User: The target is Staphostatin B from Staphylococcus aureus.

Target sequence: MYQLQFINLVYDTTKLTHLEQTNINLFIGNWSNHQLQKSICIRHGDDTSHNQYHILFIDTAHQRIKFSSIDNEEIIYILDYDDTQHILMQTSSKQGIGTSRPIVYERLV

Starting antibody Fv: VH: EVQLVQSGAEVKKPGESLKISCKGSGYDFATFTIGWVRQMPGKGLEWMGMIFLLASESRYSPSFQGQVTISADKSITTAYLQWSSLKASDTAMYYCARLGYSYLGKYTRPWGQGTLVTVSS VL: DIVMTQTPLSSPVTLGQPASISCRSSQSLDEFDGFIELSWLQQRPGQPPRLLIYKVSNRASGVPDRFSGSGAGTDFTLKISRVEAEDVGVYYCMQEVGELHTFGGGTKVEIK

Here is the predicted structure of the unmutated complex.
């Protein structure tokens, strides 16, 4: 069975540049890794959403976002947009200890 | 394959304008940032600035702000570096590079082959 | 502006012997989650630069395992465990923190 993770990204659009917003939009969608049987669903969220994640950093030069769940702020999620139109997800901590290997996700049609 | 192909060498006189190009292929050009690097004869690498293709926004190193223009045309997957009035001190090799990472295809971060610009009386 | 200082300026080495190149930043490159955008580039004679190491210690595709990177904070090192003739060239560190990127001054590796 696939493990499905819902990620509702919460951020204040009035505080972001157009470039930052377009960078976030790269990651919106449904994504899967068939070998690991993992899927993620990334959406724009708000304070009424379940599974809220707060954006911590937007790295426009590297097409990357970093965020944490409101339920466990010690885990940092990192998404990279790959040039083959995949995304990679890693986890780390605020101390930078225990960074995971990247998991590659492909977009679901 | 991901490639950046630059326009050919230029020989110019002081005061002339110039626009050199960097054509990207093999990837989603409009998503990734293109940077420009100067290398004067016998010297090291200098960061000039970059263009964020997602929003067509350019950023410049302080030393180059107001000295050059960085632009792009997404419809032909090409970035540009341009001078309105060349100086002899602009004689250098100019490189473009794509900043995002490529992880899946055993890719590197691509660099263009360089464009030699010679400005002399 | 983050200043990157490389040492040595020139590193003549005997074939098969190790080389070590240092890069020091004027301020810490550590991000809040331990990521560090520090790269090493190789420029062989007459060629454009190519990416060798990214994020301190990750080899780019096609880079031999005799190349390794390490460091944190302000101090970074590129090592070549056994220098080969094809390793002749100039090596640059590059920081990619934020929107203002900067290079080290370069280190020339040559066979003596």
């Amino acid at each position: 069975m696939y493990q499905l993770q819902f990620i509702n990204l919460v951020y204040d659009t009035t505080k972001l540049t157009h470039l930052e917003q377009t960078n976030i939009n790269l990651f919106i969608g449904n994504w899967s890794n068939h070998q690991l049987q993992k899927s993620i669903c990334i959406r724009h969220g708000d304070d009424t959403s379940h599974n809220q994640y707060h954006i911590l950093f937007i790295d426009t030069a590297h097409q990357r976002i970093k965020f944490s769940s409101i339920d466990n702020e010690e885990i940092i999620y990192i998404l990279d947009y790959d040039d083959t139109q995949h995304i990679l997800m890693q986890t780390s901590s605020k101390q930078g200890i225990g960074t995971s290997r990247p998991i590659v996700y492909e977009r679901l049609v | 394959e991901v490639q950046l192909v630059q326009s050919g060498a230029e020989v110019k006189k002081p005061g002339e304008s110039l626009k050199i190009s960097c054509k990207g292929s093999g990837y989603d050009f409009a998503t990734f940032t293109i940077g420009w690097v100067r290398q004067m004869p016998g010297k090291g690498l200098e960061w000039m600035g970059m263009i964020f293709l997602l929003a067509s926004e350019s950023r410049y190193s302080p030393s180059f702000q107001g000295q050059v223009t960085i632009s792009a045309d997404k419809s032909i997957t090409t970035a540009y570096l341009q001078w309105s009035s060349l100086k002899a001190s602009d004689t250098a090799m100019y490189y473009c590079a794509r900043l995002g990472y490529s992880y899946l295809g055993k890719y590197t971060r691509p660099w263009g082959q360089g464009t030699l610009v010679t400005v002399s009386s | 502006d983050i200043v990157m200082t490389q040492t040595p300026l020139s590193s003549p080495v005997t074939l098969g012997q190790p080389a070590s190149i240092s890069c020091r930043s004027s301020q810490s490159l550590d991000e809040f989650d331990g990521f560090i955008e520090l790269s090493w580039l190789q420029q062989r004679p007459g060629q454009p630069p190519r990416l060798l190491i990214y994020k301190v210690s990750n080899r780019a595709s096609g880079v031999p395992d005799r190349f390794s990177g390490s460091g944190a904070g302000t101090d970074f090192t590129l090592k070549i465990s056994r220098v080969e003739a094809e390793d002749v060239g100039v090596y640059y560190c590059m920081q990619e923190v934020g929107e203002l990127h900067t290079f080290g001054g370069g280190t020339k590796v040559e066979i003596k």

Expert: Every structure and outcome discussed here is a model's prediction, and none is an experimental measurement.

User: What does H:D28S/H:L54E do? Each chain is numbered sequentially, with H: for heavy, L: for light and no prefix for the target.

Expert: H:D28 only grazes D83 and Q85, while H:L54 rests against T22 and L26 on a target helix. The mutant is predicted to bind more weakly, so the starting design stays as the template, our running best. H:S28 hydrogen-bonds to T84, and H:E54 keeps T22 but loses L26. A charge beside that leucine may be unfavorable, though neither swap is tested alone.

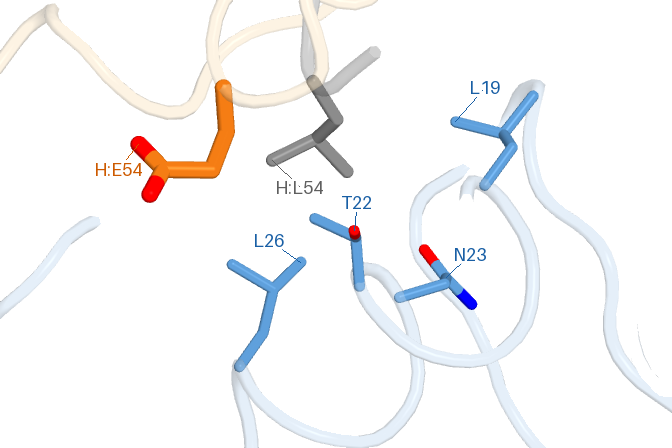
H:L54E near L19, T22, N23 and L26, with the old side chain gray, the new one orange and target residues blue. Throughout, dashed lines are the polar contacts of just the one model drawn; some don't hold up in repeat predictions, and the text doesn't count them.

User: What about H:T31K/H:L54I?

Expert: H:T31 touches L26 and Y81, and H:L54 touches T22 and L26. Predicted binding is about the same, and the template stays. Both new residues keep those partners, suggesting that lysine's carbon chain and isoleucine offer comparable nonpolar surfaces.

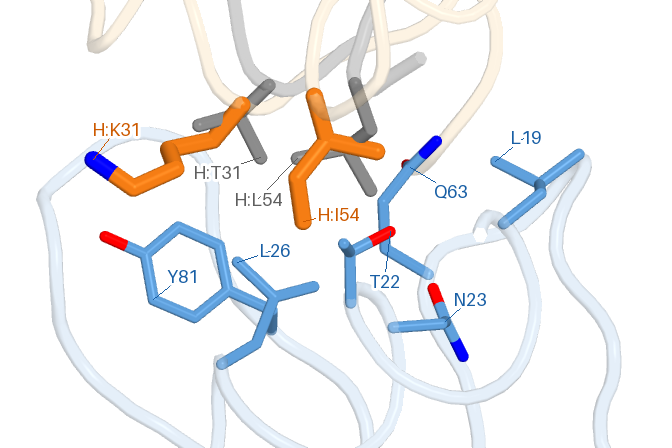
H:T31K/H:L54I with T22, L26, Q63 and Y81.

User: How does H:F32Q/H:L54I/H:S58T fare?

Expert: H:F32 lies against Q63, Y81, D82 and D83, H:L54 meets T22 and L26, and H:S58 has no lasting target contact. This mutant is predicted to bind more tightly and becomes the template. H:Q32 only brushes D82, H:I54 keeps the helix contacts, and H:T58 stays out of contact. Nearby, hydrogen bonds form from H:D28 to the T84 backbone and from the H:T31 backbone to Q63. CDR-H1 may settle better, but no single swap can take the credit.

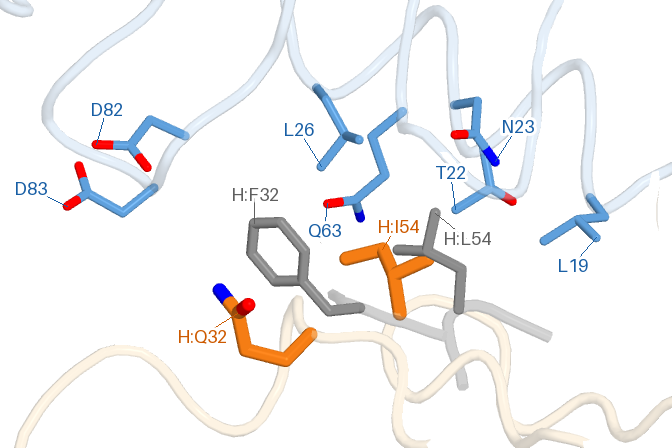
H:F32Q/H:L54I with T22, L26, Q63, D82 and D83.

User: And H:T31S?

Expert: H:T31 touches and hydrogen-bonds to Y81, while its backbone bonds to Q63. The swap leaves predicted binding essentially unchanged and is not kept. Serine preserves all these interactions, so threonine's methyl group seems dispensable.

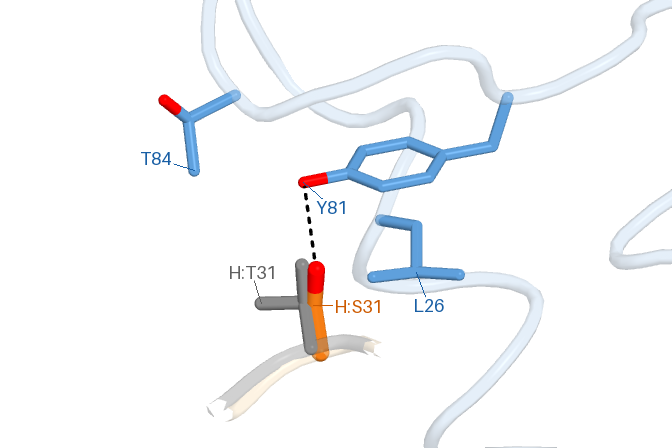
H:T31S beside L26, Y81 and T84.

User: What happens with H:T31S/L:D33G?

Expert: H:T31 engages Q63 and Y81, and L:D33 in CDR-L1 forms a salt bridge with K66. The mutant is predicted to bind about as well as the template, which stays. Serine again keeps its partners. Glycine gives up the bridge but makes a backbone hydrogen bond to S92, and L:E31 gains a bridge to R64, which may compensate.

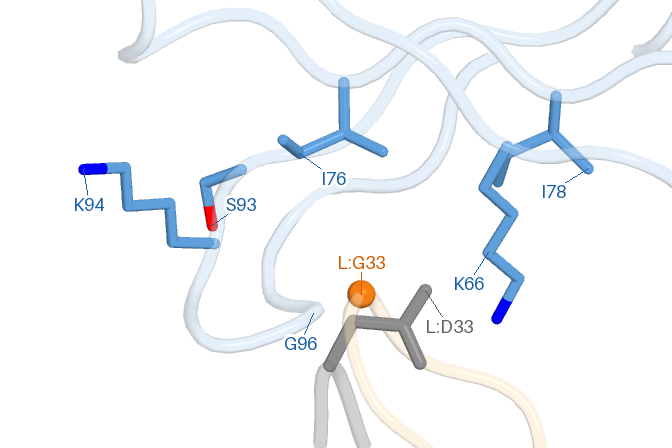
L:D33G near K66, I76, I78 and K94.

User: What does L:H101W do?

Expert: L:H101, in CDR-L3, scarcely reaches A61. With tryptophan, the antibody is predicted to bind more tightly, and this becomes the template. The larger ring lies against both A61 and H62, probably filling space that histidine leaves open. As the only swap, it accounts for the gain.

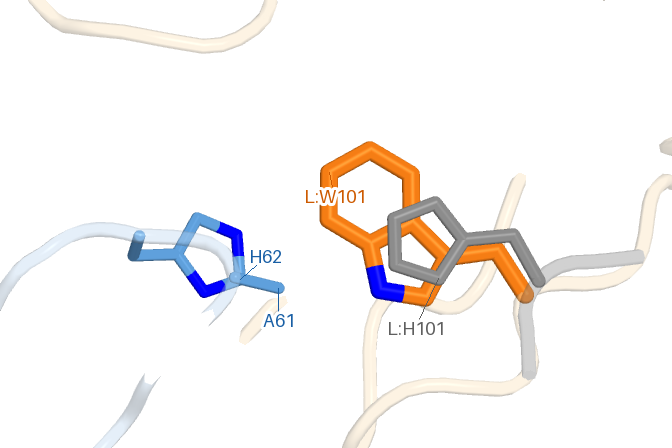
L:H101W beside A61 and H62.

User: How about L:E31Q?

Expert: L:E31 touches F57 and bridges to K66, but sits near the similarly charged D59. Predicted affinity holds level, so the template is unchanged. Glutamine keeps F57 and hydrogen-bonds to K66. Relief from repulsion may offset the lost salt bridge.

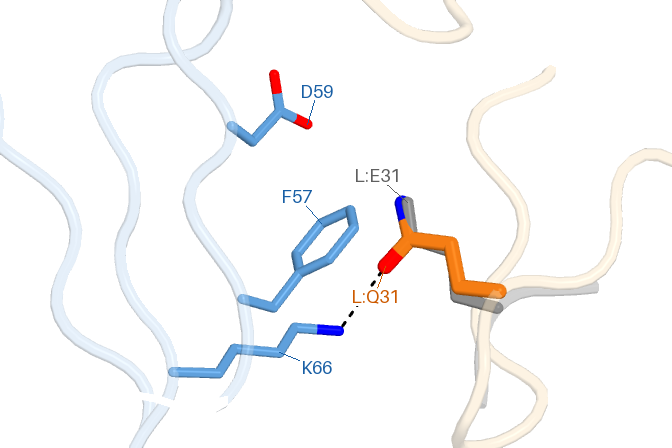
L:E31Q with F57, D59 and K66.

User: And H:T33N/H:E57D?

Expert: Both original residues make only glancing contact, H:T33 with Q63 and H:E57 with H18 and L19. The pair is predicted to bind slightly more tightly and is carried forward. H:N33 hydrogen-bonds to the backbones of T60 and A61 and leans on Q63, while H:D57 just skims L19. The amide's bonds are a plausible cause, perhaps offset by lost CDR-H1 contacts with D83 and T84, but the swaps are not separated.

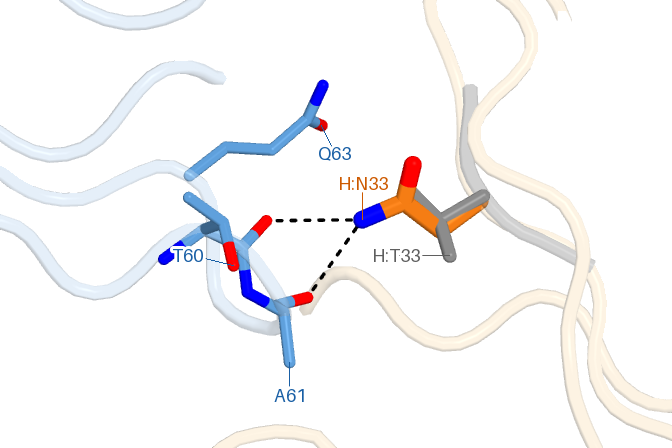
H:T33N with T60, A61 and Q63.

User: What comes of L:D33T?

Expert: L:D33 pairs with the charge of K66 and shares a backbone hydrogen bond with G96. No real change in binding is predicted, and aspartate stays. Threonine hydrogen-bonds to K66, touches I76 and bonds backbone to backbone with K94, so a charge appears optional here.

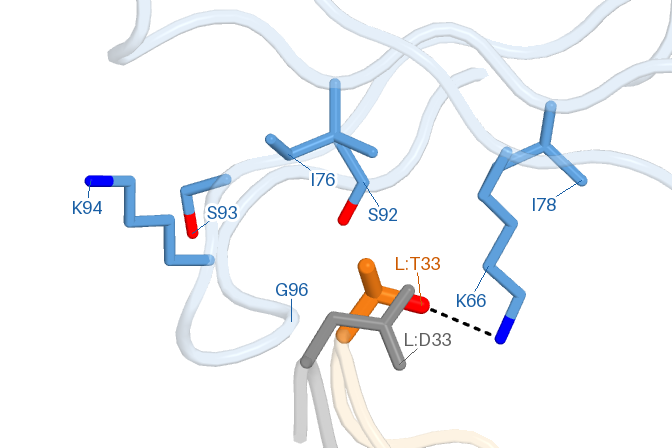
L:D33T near K66, I76, K94 and G96.

User: What about H:I54G?

Expert: H:I54 lies along T22, N23 and L26. The mutant is predicted to bind much like the template and is not adopted. Glycine hardly reaches T22, while H:Y27 gains contacts with D83 and Q85. Either those compensate or this helix contact contributes little. The earlier setback with H:D28S/H:L54E is therefore hard to blame on lost packing alone.

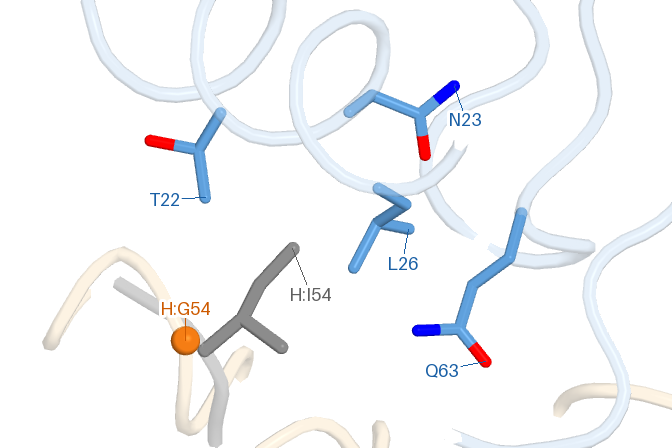
H:I54G with T22, N23, L26 and Q63.

User: How does L:E31Y/L:F32V/L:E96Y fare?

Expert: L:E31 touches F57 and bridges to K66, L:F32 nestles against L56, F57 and K66, and L:E96 hydrogen-bonds to H62. This mutant is predicted to bind far more weakly, so the template stands. Its placement on the target is too uncertain to describe new contacts. Shrinking the phenylalanine while replacing two acids with bulky rings may disrupt the light chain's fit, but the responsible swap is unknown.

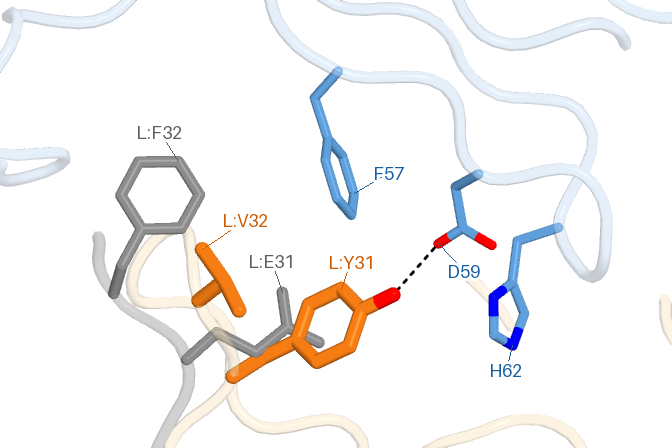
L:E31Y/L:F32V near F57, D59 and H62, with the old binder overlaid on the new pose.

User: What does H:Q32H do?

Expert: In this template, H:Q32 hydrogen-bonds to the D82 backbone. Computed binding is about the same, and glutamine stays. Histidine keeps that bond and adds contact with Y81 and D83, apparently to little benefit.

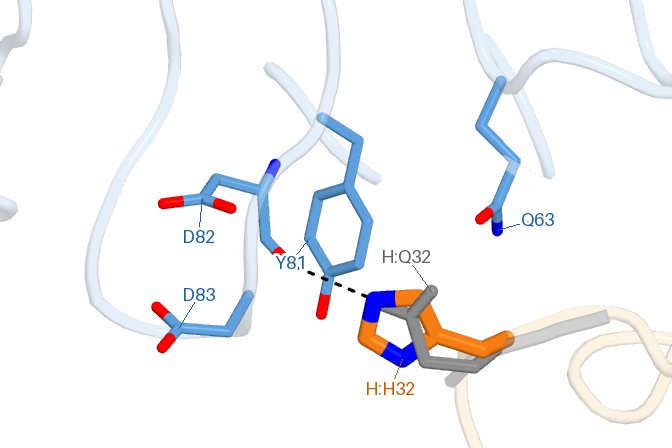
H:Q32H with Q63, Y81, D82 and D83.

User: And the reversal, H:Q32F?

Expert: It replaces the same glutamine bonded to D82. Again the predicted affinity is similar, and the template remains. Phenylalanine trades the bond for contact with Y81. The position seems tolerant, which cautions against crediting H:F32Q alone for the earlier gain.

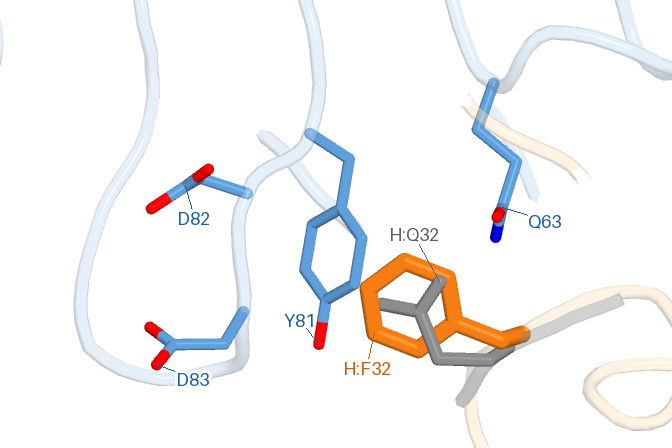
H:Q32F with Q63, Y81, D82 and D83.

User: What happens with H:S102N?

Expert: H:S102, in CDR-H3, only brushes D82. The mutant is predicted to bind about equally well and is set aside. Asparagine hydrogen-bonds to the Y81 backbone and reaches L88. The contacts do not explain why this brings no gain.

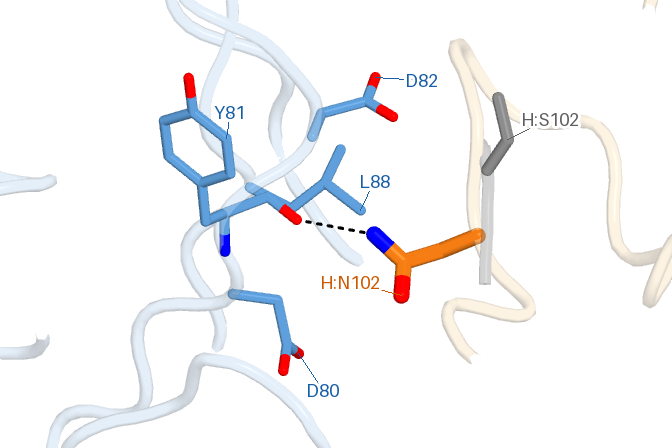
H:S102N near D80, Y81, D82 and L88.

User: What about H:T31S on the current template?

Expert: H:T31 still touches and bonds to Y81, with its backbone bonded to Q63. Here the mutant is predicted to bind slightly more tightly, making it the template. Serine keeps the Q63 bond and contacts D83 instead of Y81, while H:Q32 gains a bond to the Y81 backbone. Since the same swap is neutral on an earlier template, its small benefit may depend on intervening changes, such as nearby H:N33.

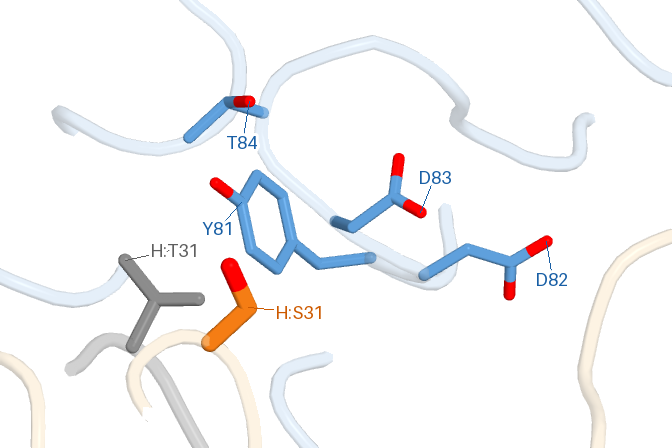
H:T31S beside Y81, D82, D83 and T84.

User: And H:Q32K?

Expert: H:Q32 now hydrogen-bonds to the backbones of Y81 and D82. Predicted binding hardly moves, so glutamine is retained. Lysine makes the same bonds, and its charge seems to add little despite the nearby aspartates.

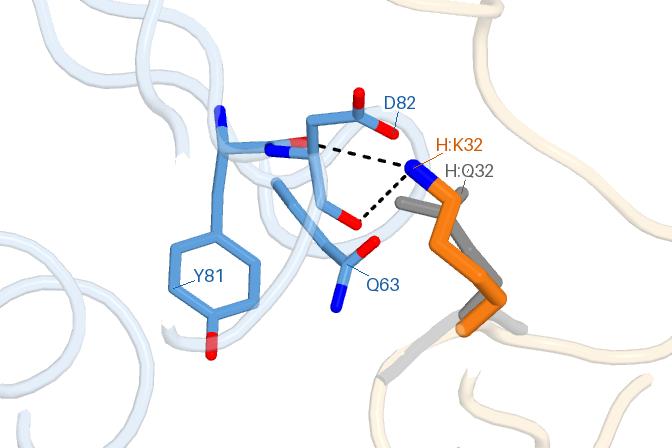
H:Q32K with Q63, Y81 and D82.

User: Which design comes out best overall?

Expert: The current template, carrying H:T31S/H:F32Q/H:T33N/H:L54I/H:E57D/H:S58T/L:H101W. It is predicted to bind far more tightly than the start, and its interface is modelled with confidence.

Its sequence: VH: EVQLVQSGAEVKKPGESLKISCKGSGYDFASQNIGWVRQMPGKGLEWMGMIFLIASDTRYSPSFQGQVTISADKSITTAYLQWSSLKASDTAMYYCARLGYSYLGKYTRPWGQGTLVTVSS VL: DIVMTQTPLSSPVTLGQPASISCRSSQSLDEFDGFIELSWLQQRPGQPPRLLIYKVSNRASGVPDRFSGSGAGTDFTLKISRVEAEDVGVYYCMQEVGELWTFGGGTKVEIK

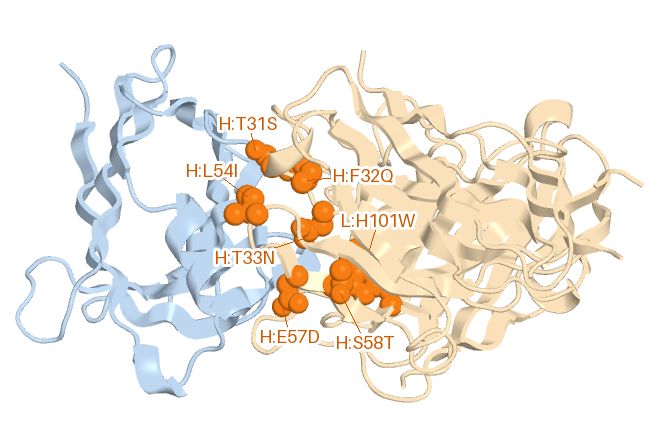
The whole final complex, with the target pale blue, the binder pale orange and side chains that differ from the start as orange spheres.

User: What does this target want from a binder?

Expert: The predictions favor close coverage of T60, A61 and H62. The clearest evidence is for a large aromatic ring, L:W101, against A61 and H62. An amide that reaches the target backbone, H:N33, may add a little. H:M50, H:F52, H:Y101 and L:E96 surround the same patch, though their individual contributions are untested.

Along Y81 to D83, a small hydroxyl side chain, H:S31, is slightly favored in the final setting, while glutamine, histidine, phenylalanine and lysine all serve at heavy position 32. H:Y103 and H:L104 also engage this stretch but are never varied. Against the helix bearing L26, heavy position 54 accepts leucine, isoleucine or even glycine.

On the light chain, the favored design sets aromatic L:F32 against L56 and F57, and acids opposite R64 and K66, although either L:E31 or L:D33 can lose its charge at little predicted cost. The predictions argue against shrinking L:F32 while putting tyrosines in place of L:E31 and L:E96, and against combining an acid at heavy position 54 with H:D28S.